Biochemist: The target is the UPF0102 protein Sulba_0188, a bacterial protein, or possibly one domain of it. Its sequence is: MSVKIGKEAEERACAYLEDEGYAILERNFYSKFGEIDVIALKESTLHFCEVKYSKRYDPIVRITPAKMQKIIKTIHYYLLTHKTRYDYQMDAILITNEKIEIIKNISY

The starting design is a 69-residue helical minibinder: SEEEKRRYLEKKADKAVELGKLLYDEGYSGDDISYVASQLLDSFASDPDADSEIAKEAADRLRELARRR

This is the structural model for those sequences.
Amino acid sequence: MSVKIGKEAEERACAYLEDEGYAILERNFYSKFGEIDVIALKESTLHFCEVKYSKRYDPIVRITPAKMQKIIKTIHYYLLTHKTRYDYQMDAILITNEKIEIIKNISY
Amino acid sequence: SEEEKRRYLEKKADKAVELGKLLYDEGYSGDDISYVASQLLDSFASDPDADSEIAKEAADRLRELARRR
């Protein structure tokens, strides 16, 4: 995905999350072990979000096992380095030319 | 309460050890695992409510894992 398309997708994802009542806590959180596209808070739950862009809607979220492990390690690092008592989950934000959809609980 | 603070800190330390175990299982270097120990100690040192013994015990476990690498 080109840098411009990825930046636009992330901006659309954050705007959509805000319209849906989420508070955006971080964008592009980096650790030595990986990165998280968006970290948001809603109803006392932390949402660690992966933004996925595709031209056509595909309800199957495709994250490689290697990418998933990097996200998991980075979530653990975030929880280690931040003072938070919230429950958390991992979500995907699917962005197409036609719509934006939150796919909840993609980590099991 | 003081019990809630202690449980939170114990869970945080447990999560740090869990991260170290994930790194160990995936073949990361001892330096990477030691980095987690350092970050745990820094996090607790910056928290006025934190008990240094909880962090020290978890950091020791992480350093032991790191030595096996």

Where does it sit?

Structural biologist: Its first two helices lie against a target helix bearing K73, H76, Y77 and L80, flanked by one loop with K32 and F33 and another with K83 and R85. None of these binders has been made or assayed; all structures and binding effects are predictions.

Biochemist: Each design is compared with the best so far, the template. Binder A16, in helix 1, rests against target L80. Would the A16I variant be predicted to bind better or worse?

Structural biologist: Far worse, and no reliable complex emerges. Alanine probably fits a tight space that cannot take a branched side chain. The starting design remains the template.

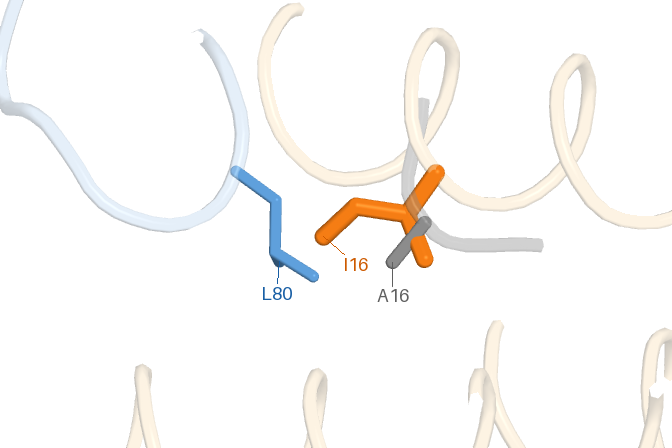
A16I beside target L80, with the old side chain in gray, the new one in orange and the target in blue. Throughout, dashed lines are the polar contacts of just the one model drawn; the description keeps to bonds found in a majority of the models.

Biochemist: In helix 1, K15 grazes target H76 and Y88, and E26 forms a salt bridge with K73. In helix 2, Y35 lies against target K32, F33 and Y77, hydrogen-bonding to the last. Is predicted binding worse or better with K15N/E26D/Y35E?

Structural biologist: Better, so this becomes the template. N15 hydrogen-bonds to target H76, including its backbone, and packs against H76 and L79. D26 keeps the salt bridge and leans on K73. E35 has no lasting contact, and binder Y8, A16 and V36 lose some of theirs. The gains at 15 may outweigh those losses, but the mutations' effects cannot be separated.

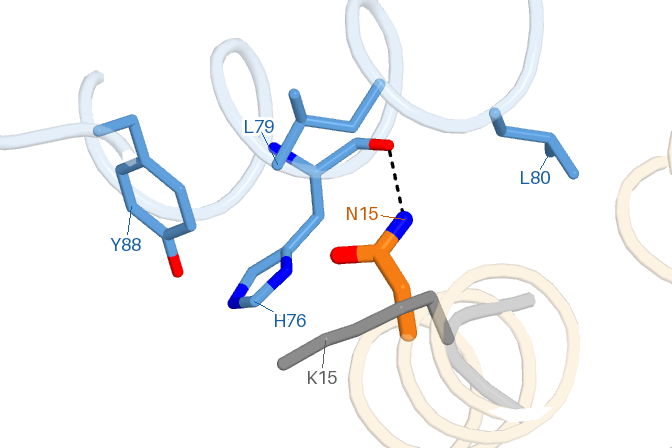
K15N with target H76, L79, L80 and Y88.

Biochemist: Binder L22, in helix 1, packs against target K73. Suppose someone swapped in L22E. Would the models call that an upgrade?

Structural biologist: No, a large downgrade. E22 still touches K73 and adds a hydrogen bond to target H76, while binder D49 gains a salt bridge to R85. Those contacts don't explain the drop. Perhaps leucine covers the lysine's hydrocarbon stem better, and a partly buried carboxylate pays for shedding water.

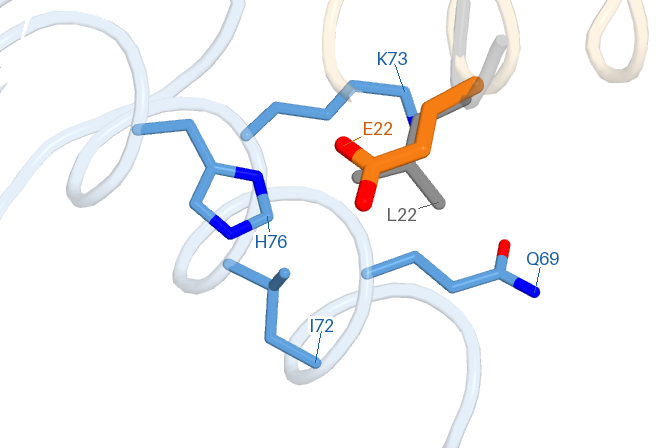
L22E with target Q69, I72, K73 and H76.

Biochemist: E4, near the start of binder helix 1, has no persistent contact with the target. Is E4R expected to increase affinity?

Structural biologist: No; little change is expected. R4 finds no partner either, which is probably why reversing the charge matters so little. The template stays.

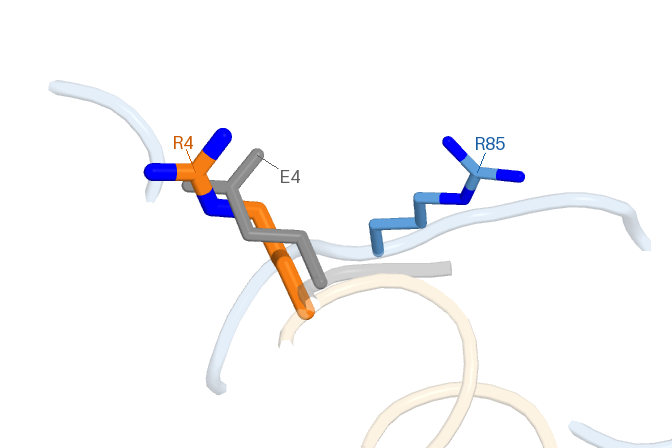
E4R near target R85.

Biochemist: In helix 1, K11 makes no lasting contact, while L23 sits against target F33 and K73. S43, in helix 2, just brushes target L80. Would K11L/L23F/S43P be predicted to bind better or worse than the template?

Structural biologist: Far worse, with no dependable placement on the target. Phenylalanine could crowd its neighbors and proline could distort the helix, but this design alone cannot assign blame.

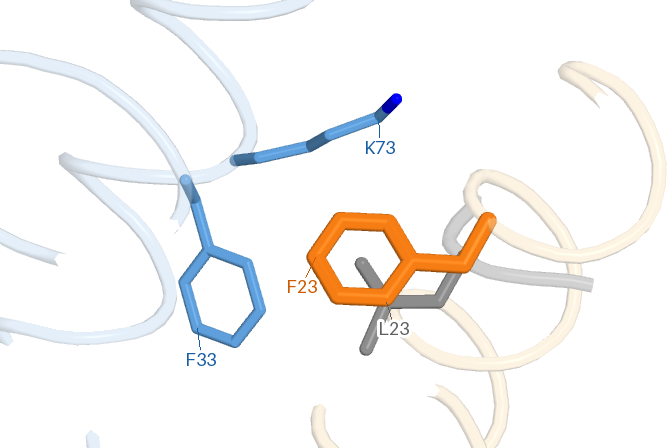
L23F with target F33 and K73.

Biochemist: In the template, K12 of helix 1 hydrogen-bonds to the backbone of target L80 and H82. Is modelled binding worse or better with K12M?

Structural biologist: Neither; essentially unchanged, so we keep lysine. M12 holds no steady contact, while binder S46 gains a hydrogen bond to target K83. Either that compensates, or the lysine's bonds are worth little because water can replace them.

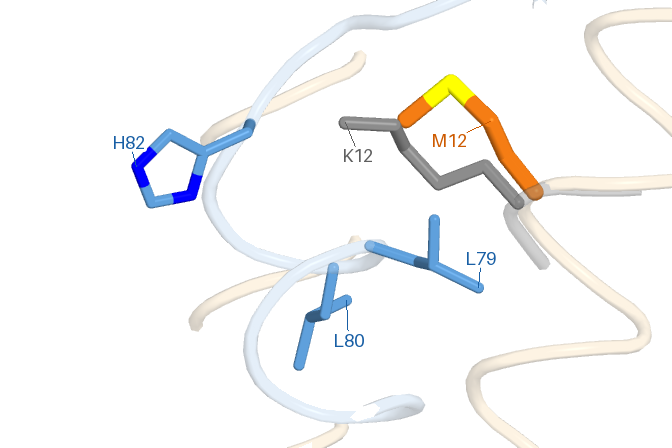
K12M with target L79, L80 and H82.

Biochemist: Q39 and L40, in binder helix 2, both touch target L80. Suppose someone swapped in Q39M/L40F. Would that be a predicted upgrade?

Structural biologist: No, more of a wash, and it isn't carried forward. Both new residues touch L80, M39 also reaches target Y77, and binder E35 gains a salt bridge to K32. Extra hydrophobic bulk here apparently brings no net benefit.

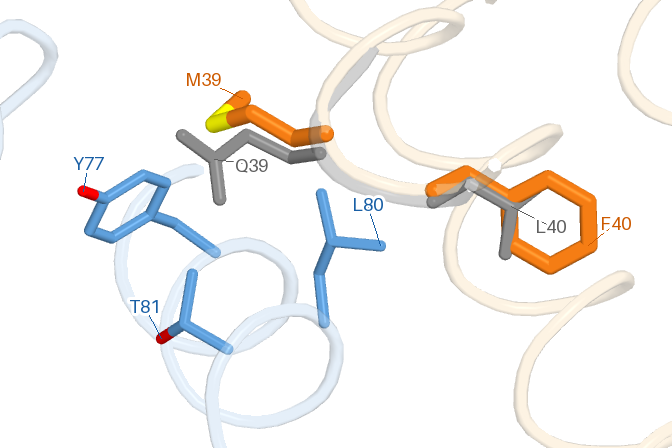
Q39M/L40F with target Y77, L80 and T81.

Biochemist: Back in helix 1, E4 is free of the target and L23 lies against its F33 and K73. Is E4I/L23D expected to increase affinity?

Structural biologist: No; a large decrease is expected, and the binder has no convincing docked position. Since position 4 tolerates arginine, I suspect L23D, which puts a short, charged group where leucine covers an aromatic ring. That remains an inference.

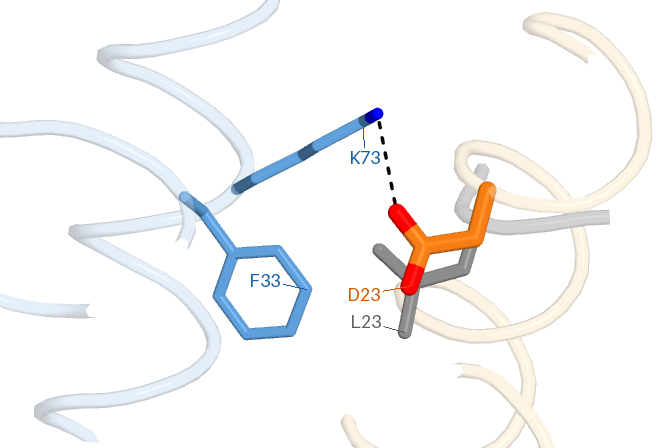
L23D with target F33 and K73.

Biochemist: Take S43P by itself, where the binder's serine only skims target L80. Would it be predicted to bind better or worse than the template?

Structural biologist: Far worse, again without a trustworthy complex. Proline lacks the amide hydrogen that helical bonding needs, so it probably deforms helix 2. It could account for the K11L/L23F/S43P result on its own, which leaves the other mutations there unjudged.

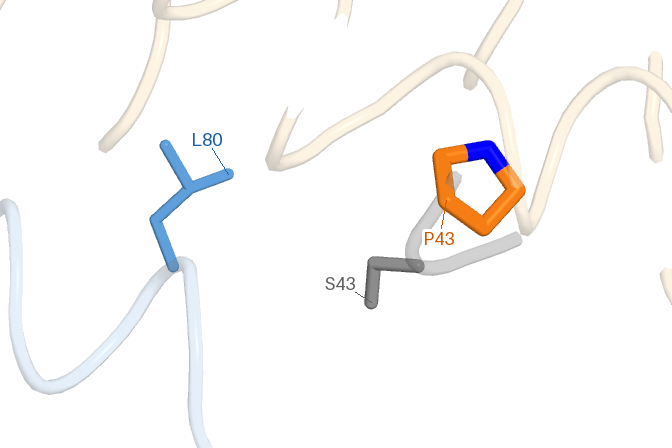
S43P overlaid on the template's pose, beside target L80.

Biochemist: Binder E18, in helix 1, lies against target H76. Is predicted binding worse or better with E18D?

Structural biologist: Neither; about the same, and the template stays. The shorter D18 hardly reaches H76, suggesting that this contact contributes little.

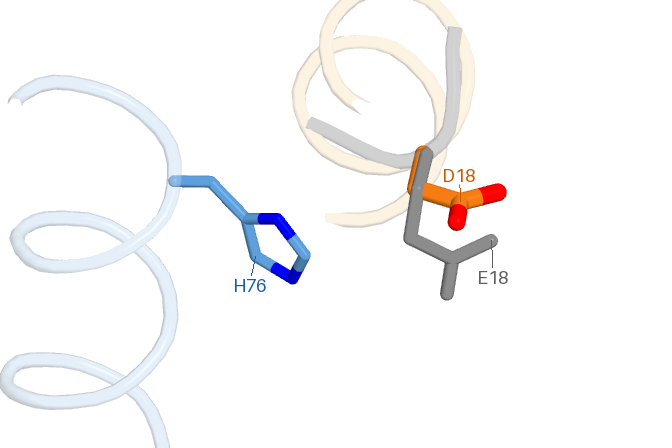
E18D beside target H76.

Biochemist: Binder N15 hydrogen-bonds to the side chain and backbone of target H76 and packs against H76 and L79. Suppose someone swapped in N15H. Would the models favor it?

Structural biologist: Yes, an upgrade, and it is the new template. H15 keeps a hydrogen bond to H76 and packs against L79 and Y88. Binder A16 regains target L80 and L19 reaches F33, although L19, Y28 and Q39 each give up other packing. The ring probably helps by combining a polar partner for H76 with a flat face for nonpolar neighbors.

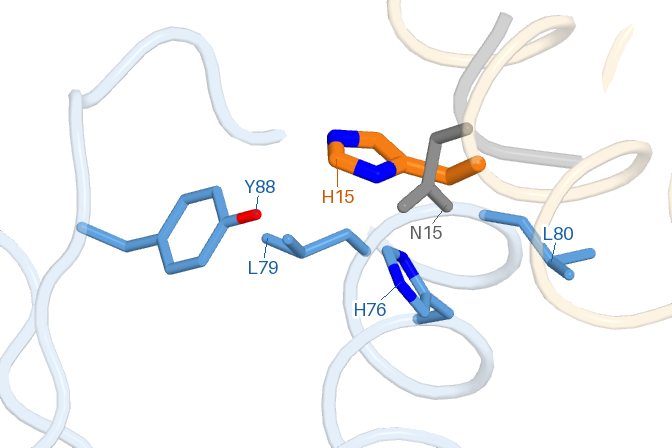
N15H with target H76, L79, L80 and Y88.

Biochemist: In helix 2, E35 now has no stable contact, and Q39 only grazes target Y77, L80 and T81. Is E35F/Q39S expected to increase affinity?

Structural biologist: Yes, an increase is expected, and both join the template. F35 packs against target K32, F33 and Y77, much as the original tyrosine does, and S39 sits against Y77. Binder D32 and V36 also touch F33, and Y28 regains K73. Covering that aromatic patch is a plausible reason, perhaps with serine making room, but neither mutation is seen alone.

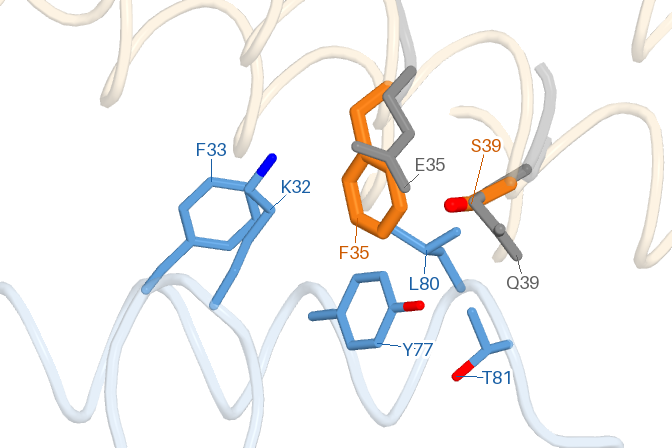
E35F/Q39S with target K32, F33, Y77, L80 and T81.

Biochemist: L23 still contacts target F33 and K73, and D47, in the loop after helix 2, forms a salt bridge with target K83. Would L23N/D47E be predicted to bind better or worse?

Structural biologist: Worse than the template. N23 touches F33 and hydrogen-bonds to K73, but E47 scarcely meets K83. Binder D26, Y28 and D32 lose packing, though K12 and H15 gain contacts. A polar residue at 23 may loosen that corner, consistent with the L23D design, or the lost salt bridge may be responsible.

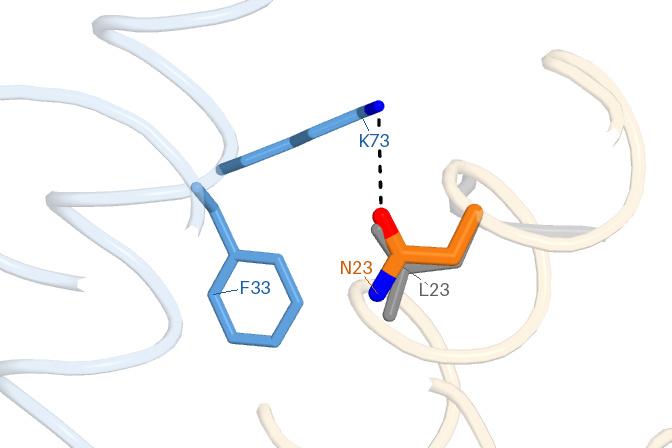
L23N with target F33 and K73.

Biochemist: In helix 1, L19 nestles among target F33, K73 and Y77, while D26 packs against K73 and pairs with its charge. Is modelled binding worse or better with L19K/D26Y?

Structural biologist: Much worse, and no credible binding arrangement appears. Lysine would bury a positive charge close to K73, while tyrosine removes that residue's acidic partner. Either or both could do the damage.

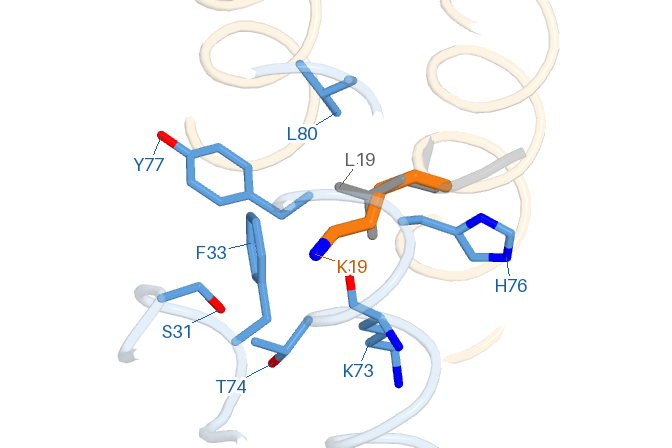
L19K overlaid on the template's pose, with target S31, F33, K73, T74, H76, Y77 and L80.

Biochemist: K56, in binder helix 3, has no regular contact with the target. Suppose someone swapped in K56E. Would that be an upgrade in predicted binding?

Structural biologist: No, it comes out about even, and lysine stays. E56 makes no contact either, and is probably too distant to benefit from the site's positive charges.

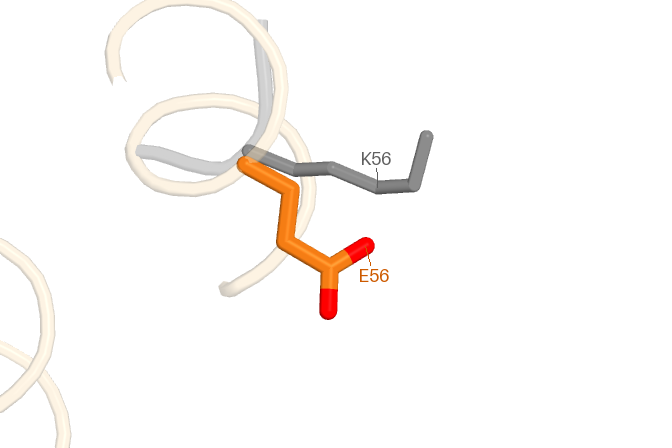
K56E, with no target residue close enough to be drawn.

Biochemist: In the current template, binder K12 rests on target L80. Is K12Y expected to increase affinity?

Structural biologist: No; a decrease is expected. Y12 packs against target L79, H82 and K83 and hydrogen-bonds to the backbone of the latter two. Binder S43 and D47 gain contacts with K83, but D49 loses its salt bridge there. Since methionine is tolerated in an earlier template, the rigid ring may be unsettling this loop's fit, though the contacts alone don't settle it.

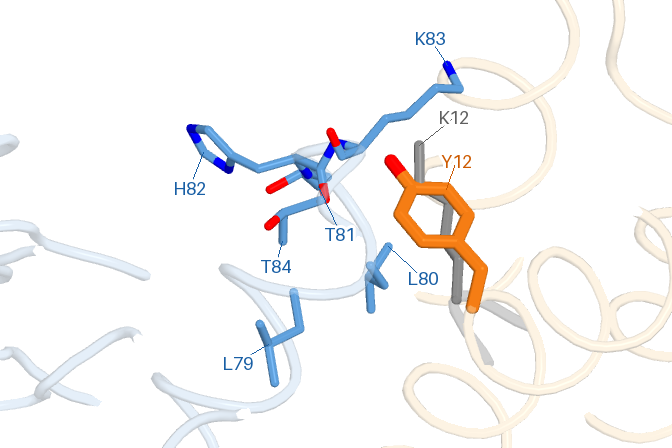
K12Y with target L79, L80, T81, H82, K83 and T84.

Biochemist: Which design is best overall?

Structural biologist: The one carrying K15H/E26D/Y35F/Q39S relative to the start. It is predicted to bind far better than the starting design, with a confidently modelled interface. Its sequence is: SEEEKRRYLEKKADHAVELGKLLYDDGYSGDDISFVASSLLDSFASDPDADSEIAKEAADRLRELARRR

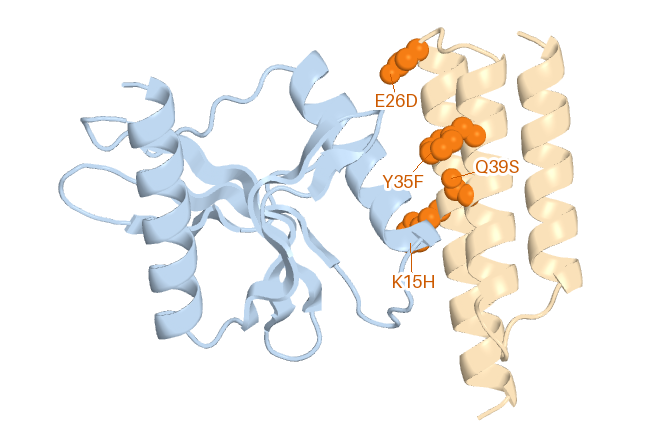
The final complex, with the target in pale blue, the binder in pale orange and side chains that differ from the start as orange spheres.

Biochemist: So what does this target want from a binder?

Structural biologist: The predictions favor nonpolar cover for target F33, Y77 and the stem of K73, supplied by binder L19, L22, L23, Y28 and F35. They favor a small residue at 16 against target L80, and histidine at 15, where it meets H76, L79 and Y88. Around the rim, the best design pairs binder D26 with K73, D32 with K32, and D47 and D49 with K83. Its serine at 39 is supported only in combination with F35.

The changes to avoid are isoleucine at 16, glutamate at 22, proline at 43 and tyrosine at 12. Polar or charged replacements at 19 and 23 also look unfavorable, although they only appear alongside other mutations. Charge reversals at 4 and 56 and a shorter acid at 18 make little predicted difference, and added hydrogen bonds are no guarantee of a better design.